# Antibody Fv variants against an Enterobacterales DUF6881 domain-containing protein

Target, a DUF6881 domain-containing protein from Enterobacterales: MKYIKVHWDHLFDDEPTELYSEIDDSRYEVRKVEVFSTGELIFSDQSTPKDISTLGELPIPSLNEINKDSQFKAIYIDADEFENVWIKAIKK

Starting Fv, with heavy (HC) and light (LC) chains each numbered sequentially: VH: QVQLVQSGAEVKKPGASVKVSCKAFGYSITMDFMHWVRQAPGQGLEWVGWIFAILGETNYAQKFQGRVTMTRDTSISTAYMELSRLRSDDTAVYYCARQSYTRLYLDIWGQGTMVTVSS VL: DIQMTQSPSSVSASVGDRVTIACRASESVYSLFNWYQQRPGKAPQLLIYAASILHSGVPSRFSGSGSGTDFTLTINSLQPEDFATYYCQQLFDQRSTFGGGTKLEIK

Co-folded model of the target and the binder:
Amino acid sequence: MKYIKVHWDHLFDDEPTELYSEIDDSRYEVRKVEVFSTGELIFSDQSTPKDISTLGELPIPSLNEINKDSQFKAIYIDADEFENVWIKAIKK
Amino acid sequence: QVQLVQSGAEVKKPGASVKVSCKAFGYSITMDFMHWVRQAPGQGLEWVGWIFAILGETNYAQKFQGRVTMTRDTSISTAYMELSRLRSDDTAVYYCARQSYTRLYLDIWGQGTMVTVSS
Amino acid sequence: DIQMTQSPSSVSASVGDRVTIACRASESVYSLFNWYQQRPGKAPQLLIYAASILHSGVPSRFSGSGSGTDFTLTINSLQPEDFATYYCQQLFDQRSTFGGGTKLEIK
Repeated sequence: MKYIKVHWDHLFDDEPTELYSEIDDSRYEVRKVEVFSTGELIFSDQSTPKDISTLGELPIPSLNEINKDSQFKAIYIDADEFENVWIKAIKK
Repeated sequence: QVQLVQSGAEVKKPGASVKVSCKAFGYSITMDFMHWVRQAPGQGLEWVGWIFAILGETNYAQKFQGRVTMTRDTSISTAYMELSRLRSDDTAVYYCARQSYTRLYLDIWGQGTMVTVSS
Repeated sequence: DIQMTQSPSSVSASVGDRVTIACRASESVYSLFNWYQQRPGKAPQLLIYAASILHSGVPSRFSGSGSGTDFTLTINSLQPEDFATYYCQQLFDQRSTFGGGTKLEIK
């Protein structure tokens, strides 16, 4: 498993400003946390009903591709950083 | 303010091609599925396909396979739809409509582009 | 592809009326189902997503219900601006489809 953090600089009211993804070897998201400017956390995993899941339907692009757009800053993170955000999201 | 602005009306002859553009203002299309939907005069909405902008992956409705090509240039936040071998029943308003990567709805629509195919 | 059948194709109603519009999918789309409003000469606008959730800014007189194959849009106390054409859409499959539309006309 790999773990990705994406910061998204935008002015939408209803899009996250940070996204945390756990991805499998084929780069499909298996867990995700969306962080909104309000501090709200929305999480999804493979058991989340499809109509409310925020898991992407396509493999996550390379970080180089994501980072070509200056609105995004994508980095790999370790599993501990992801788990800390995940635990925070599921406890709310 | 966020909006999608499409290129102007086109008049084409049968057998020609048309390329419609859809430019985003106020945000980047990089993580969007950009949908294309057409509407013939007096008719309902017909889904043409989508492009996932960052990867360039596409999915087209069966009836348009082989005649439609969707592309994009993320550096200028613009999506394109090209329809070839036009015939009179391709006369319609063509809309672009945005789906965020993490959402399952079309929340921002372009104003539409009228394409008229007549001999 | 999943067929979406709307009924009625048109309805005539008065301001203040309650109207219900139906949409039926040829196979289960779960709740991956949306409603759009199109006023004459305008692009469609998202009204309801996930079968029942109102999009930001949509008046509370609109409501959606259903899951699986059978869905309804209800408009309570019609206003003059509600006279438009309404379309259902499934986004369950990667290839989306729309219903044929329901035109709501002033009586």

All structures and binding effects described here were predicted by computation, not measured.

## 1. HC p.Thr30Ser and p.Tyr101Phe

With HC p.Thr30Ser and p.Tyr101Phe, predicted binding improved, and this variant became the current lead. HC Ser30 kept the hydrogen bond to target Asp69 but no longer reached target Phe72. In CDR-H3, Tyr101 had hydrogen-bonded to target Glu29 and touched Gly56, whereas phenylalanine settled against target Trp8, Leu19 and Phe72. That hydrophobic cluster probably suited a ring without a hydroxyl, though neither edit was tested alone.

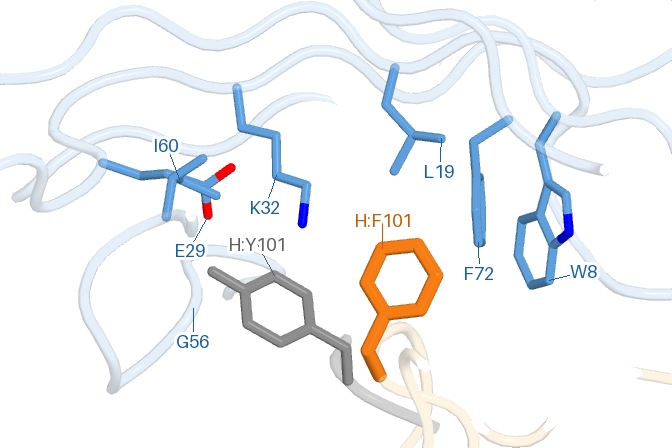
HC p.Tyr101Phe, with the old side chain gray, the new one orange, and target residues including Trp8, Leu19, Glu29 and Phe72 blue. Throughout, dashed lines are the polar contacts of just the one model drawn; the description keeps to bonds found in a majority of the models.

## 2. HC p.Arg98Met

Swapping in HC p.Arg98Met left a far weaker predicted binder than the current lead. This CDR-H3 arginine had rested against target Phe12 and formed a salt bridge with target Glu15. The variant could not be placed reliably on the target. Methionine is long but uncharged, so losing the salt bridge was a likely cause.

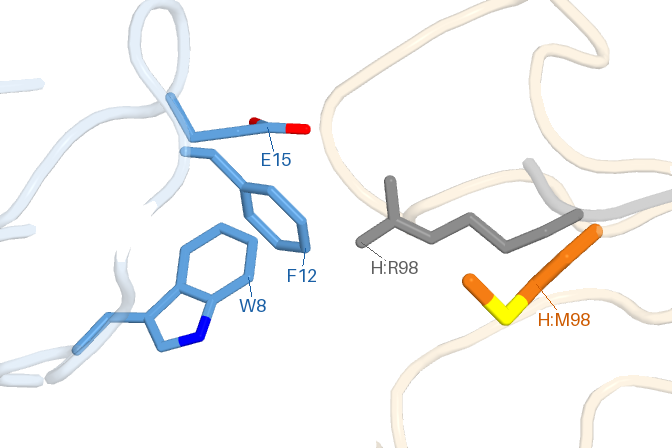
HC p.Arg98Met with target Trp8, Phe12 and Glu15.

## 3. HC p.Leu55Phe and p.Phe101Leu

Relative to the current lead, HC p.Leu55Phe and p.Phe101Leu made the modelled interaction much weaker. HC Leu55, in CDR-H2, had touched target Pro61, while HC Phe101 had occupied the hydrophobic cluster. No trustworthy complex emerged, so extra bulk at the first site could not be separated from loss of the ring at the second.

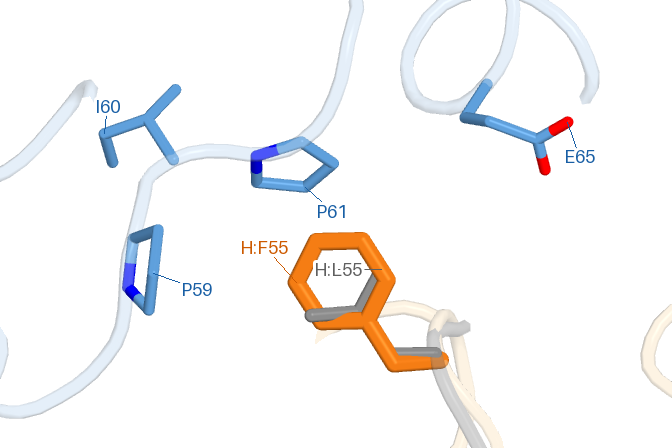
HC p.Leu55Phe with target Pro59, Ile60, Pro61 and Glu65.

## 4. HC p.Thr102Tyr and p.Arg103Lys

With HC p.Thr102Tyr and p.Arg103Lys in place, the Fv was expected to bind far worse. In the current lead, HC Thr102 hydrogen-bonded to target Glu15 and touched Pro16, while HC Arg103 bonded to the target's Asp14 backbone and salt-bridged its Glu34. The variant's binding mode was unresolved. Tyrosine may have crowded CDR-H3, or lysine may have failed to span both of arginine's partners.

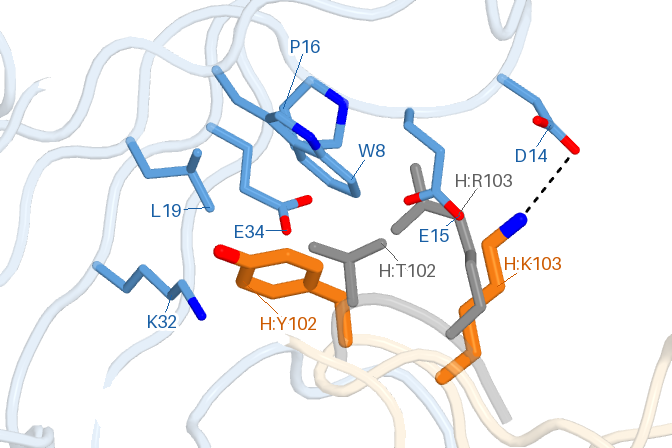
HC p.Thr102Tyr and p.Arg103Lys with target residues including Asp14, Glu15, Pro16 and Glu34.

## 5. HC p.Arg98Ile

When the Fv took on HC p.Arg98Ile, the result was a large loss of predicted binding. Arginine's contacts with target Phe12 and Glu15 gave way to an uncertain placement. Branched isoleucine fared like flexible methionine, suggesting that hydrophobic bulk could not replace the positive charge.

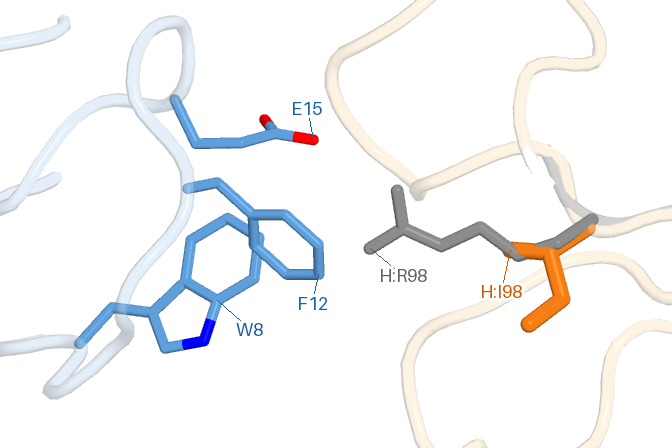
HC p.Arg98Ile overlaid on the current lead's pose, with target Trp8, Phe12 and Glu15.

## 6. HC p.Phe52Tyr

For HC p.Phe52Tyr, computed binding improved, and the edit was carried forward. Both rings at this CDR-H2 position lay against target Leu58, and elsewhere LC Tyr30 gained contact with target Lys50. The added hydroxyl showed no hydrogen bond to the target, so the local contacts did not explain the gain.

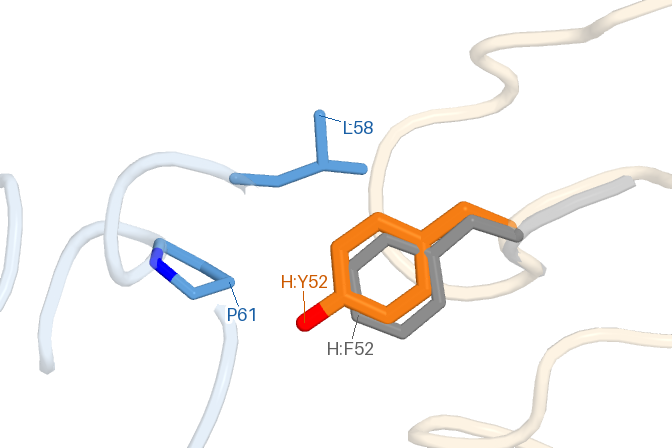
HC p.Phe52Tyr with target Leu58 and Pro61.

## 7. HC p.Ser28Glu and LC p.Tyr30Asp

Swapping in HC p.Ser28Glu and LC p.Tyr30Asp gave about the same predicted binding, so the current lead stayed. In CDR-H1, glutamate lost serine's hydrogen bond to target Asp69, but touched both Asp69 and Gln71 and kept the backbone bond to the latter. LC Asp30 had no stable partner, and LC Phe92 also left target Lys50. Packing on that lysine appeared dispensable, unless the two edits offset each other.

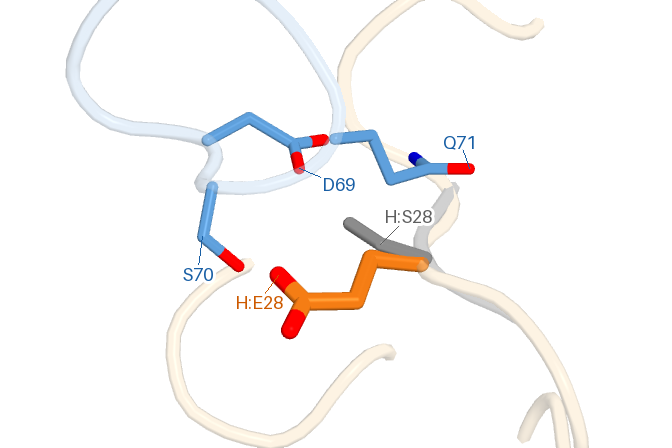
HC p.Ser28Glu with target Asp69, Ser70 and Gln71.

## 8. HC p.Ser28Arg and p.Ser30Asp

Compared with the current lead, HC p.Ser28Arg and p.Ser30Asp made the predicted interaction far weaker. Both serines had hydrogen-bonded to target Asp69, and the variant yielded no dependable structure of the complex. Arginine could in principle pair with that carboxylate, but aspartate would tend to repel it. The paired edits left the cause open.

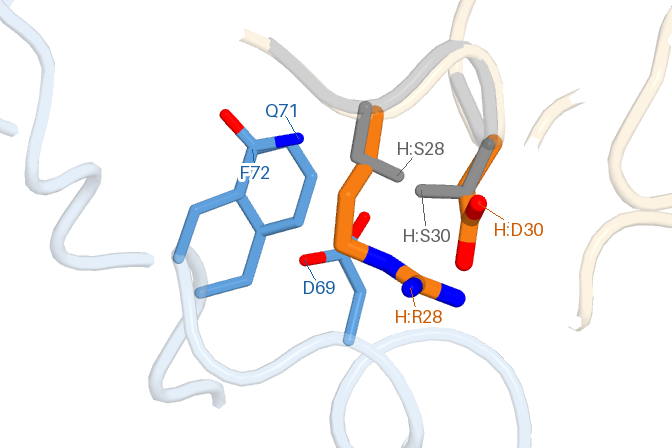
HC p.Ser28Arg and p.Ser30Asp overlaid on the current lead's pose, with target Asp69, Gln71 and Phe72.

## 9. HC p.Ser28His

With HC p.Ser28His in place, the Fv was expected to bind about equally well, and the edit was not kept. The hydrogen bond to target Asp69 disappeared, while the backbone bond to target Gln71 survived. As with glutamate, this suggested that serine's side-chain bond contributed little here.

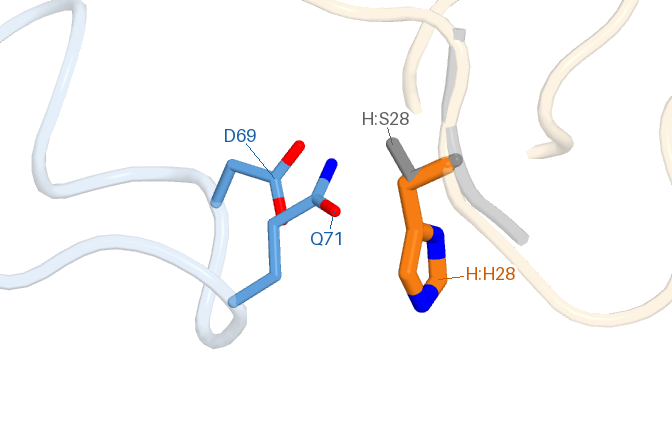
HC p.Ser28His with target Asp69 and Gln71.

## 10. HC p.Ser28Tyr and p.Phe101Tyr

Giving the Fv HC p.Ser28Tyr and p.Phe101Tyr resulted in a large loss of computed binding. The old residues had engaged target Asp69 and Gln71 and the hydrophobic cluster, respectively, but the new contacts were too uncertain to read. Since HC position 28 had tolerated two larger residues, the hydroxyl at HC position 101 was the likelier culprit.

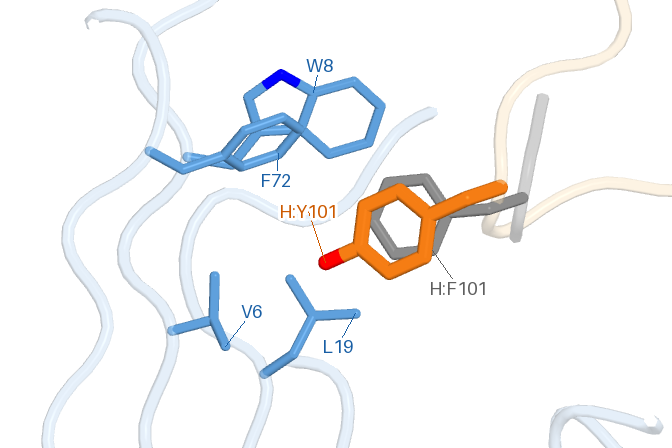
HC p.Phe101Tyr with target Val6, Trp8, Leu19 and Phe72.

## 11. HC p.Tyr52Leu

In the case of HC p.Tyr52Leu, predicted binding suffered. Tyrosine had packed against target Leu58, which leucine only grazed. Phenylalanine had also made that contact, so the position probably needed the reach and broad face of an aromatic ring.

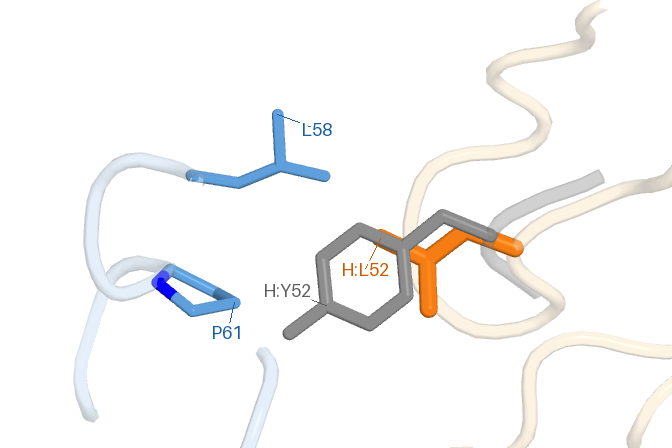
HC p.Tyr52Leu with target Leu58 and Pro61.

## 12. LC p.Gln94Leu

Swapping in LC p.Gln94Leu produced a stronger predicted binder, which became the current lead. The CDR-L3 glutamine had only brushed target Glu57 and Leu58, whereas leucine packed against both. A nonpolar side chain plausibly covered the target leucine and the glutamate's carbon stem better than an amide could.

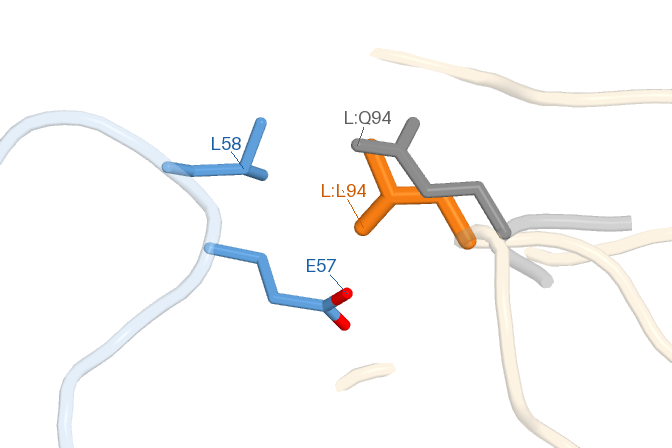
LC p.Gln94Leu with target Glu57 and Leu58.

## 13. HC p.Phe101Tyr and p.Ile108Met

Relative to the current lead, HC p.Phe101Tyr and p.Ile108Met made the modelled interaction far weaker. Tyrosine retained target Trp8 and Leu19 but lost Phe72, while methionine, like isoleucine, hardly reached target Phe12.

Packing also disappeared between HC Thr102 and target Pro16, LC Tyr30 and target Lys50, and LC Leu94 and target Leu58. LC Ser31 gained a hydrogen bond to target Asp51, and LC Leu32 met target Lys50. The hydroxyl may have disturbed the ring's seating, although it was not tested in isolation.

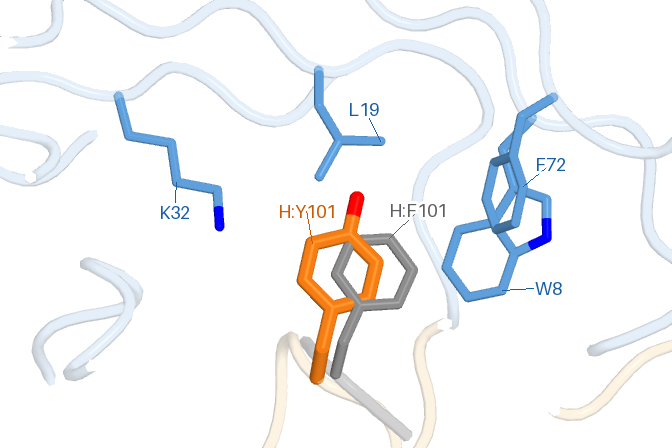
HC p.Phe101Tyr with target Trp8, Leu19, Lys32 and Phe72.

## 14. HC p.Phe101Pro and p.Ile108Leu

With HC p.Phe101Pro and p.Ile108Leu in place, the Fv was predicted to bind worse. Of the target's three cluster residues, proline reached only Trp8, and HC Leu108 lost even the glancing contact with target Phe12. Incomplete coverage of the cluster was a reasonable explanation, though it did not account for the loss being milder than in trial 13.

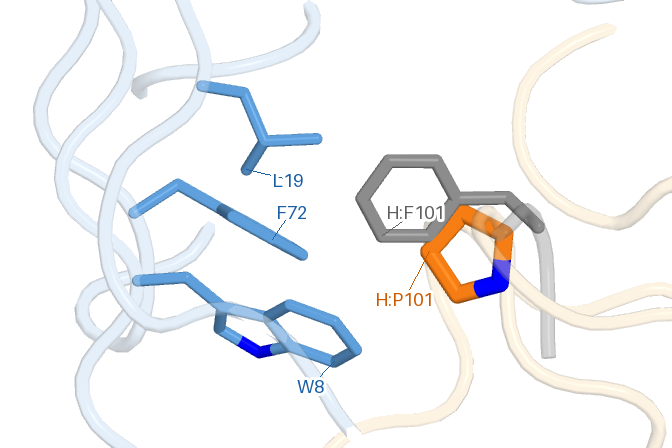
HC p.Phe101Pro with target Trp8, Leu19 and Phe72.

## 15. HC p.Met31Phe

When the Fv took on HC p.Met31Phe, predicted binding fell sharply. The CDR-H1 methionine had touched target Phe72, and phenylalanine added target Pro61 and Ile66. However, HC Ile54 lost target Ile66, LC Phe92 lost target Lys50, and LC Leu94 lost target Leu58. HC Asp107 also approached the like-charged target Asp14, while LC Ser31 gained a hydrogen bond to target Asp51. The rigid ring seemingly won its contacts by displacing other parts of the interface.

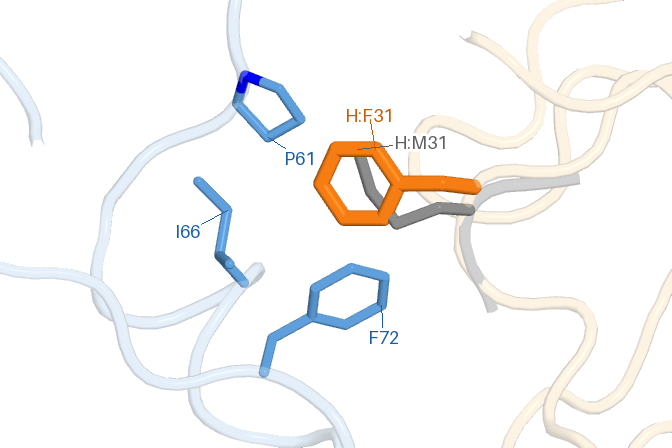
HC p.Met31Phe with target Pro61, Ile66 and Phe72.

## 16. HC p.Ser30Asp

With HC p.Ser30Asp alone, computed binding suffered badly. The residue still lay against target Asp69, but a hydrogen bond had become a close meeting of two negative charges. A new bond from LC Ser31 to target Asp51 did not compensate. Repulsion was the likely cause, and could also have accounted for trial 8.

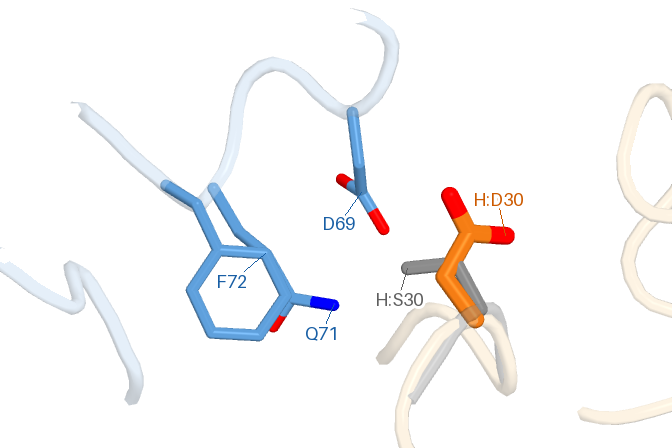
HC p.Ser30Asp with target Asp69, Gln71 and Phe72.

## 17. HC p.Tyr105Asn and LC p.Ser31Gly

Swapping in HC p.Tyr105Asn and LC p.Ser31Gly gave a stronger predicted binder, and both edits were kept. The CDR-H3 tyrosine had only skimmed target Asp14, and asparagine made no lasting contact. In CDR-L1, glycine retained little of serine's packing against target Asp51, and elsewhere LC Phe92 lost target Lys50. These reduced contacts did not explain the gain, and neither edit could be credited alone.

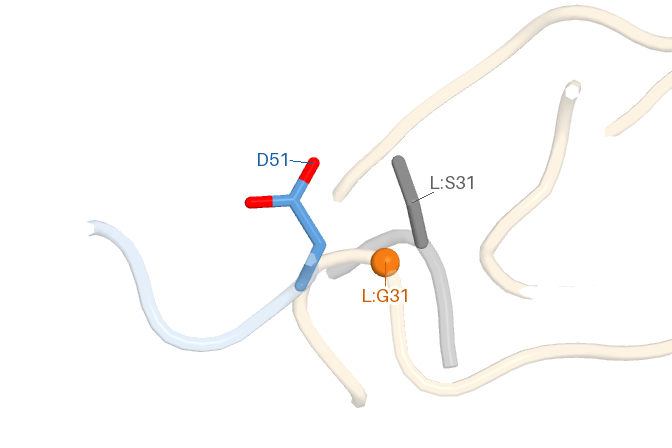
LC p.Ser31Gly with target Asp51.

## The best design and what the predictions favored

The trial 17 variant ranked highest, with far better predicted binding than the start. It carried HC p.Thr30Ser, p.Phe52Tyr, p.Tyr101Phe and p.Tyr105Asn, plus LC p.Ser31Gly and p.Gln94Leu.

Final Fv: VH: QVQLVQSGAEVKKPGASVKVSCKAFGYSISMDFMHWVRQAPGQGLEWVGWIYAILGETNYAQKFQGRVTMTRDTSISTAYMELSRLRSDDTAVYYCARQSFTRLNLDIWGQGTMVTVSS VL: DIQMTQSPSSVSASVGDRVTIACRASESVYGLFNWYQQRPGKAPQLLIYAASILHSGVPSRFSGSGSGTDFTLTINSLQPEDFATYYCQQLFDLRSTFGGGTKLEIK

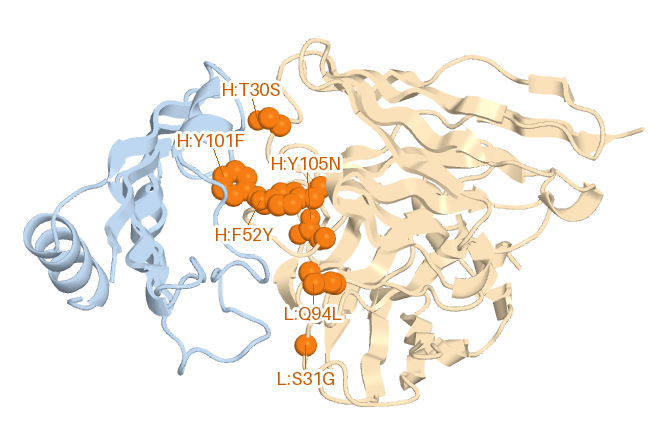
The final complex, with the target pale blue, the Fv pale orange, and side chains that differ from the start as orange spheres.

The predictions favored closely fitted hydrophobic contacts. Phenylalanine at HC 101 covered target Trp8, Leu19 and Phe72, and every variant replacing it fared worse, although each carried a second edit. Target Leu58 was best served by an aromatic at HC 52, preferably tyrosine, and by leucine at LC 94. Flexible methionine suited HC 31, beside target Phe72.

The target's acidic residues favored complementary partners: arginine at HC 98 for Glu15 and a small hydrogen-bond donor, serine, at HC 30 for Asp69. HC Thr102 and Arg103, facing target Glu15 and Glu34, were tested only together and were best retained. HC 28 was more permissive, with glutamate and histidine both preserving its backbone bond.

The edits to avoid, by these predictions, were neutralizing HC Arg98, placing an acid at HC 30, forcing a ring into HC 31, removing the ring at HC 52, and probably shrinking or hydroxylating HC Phe101.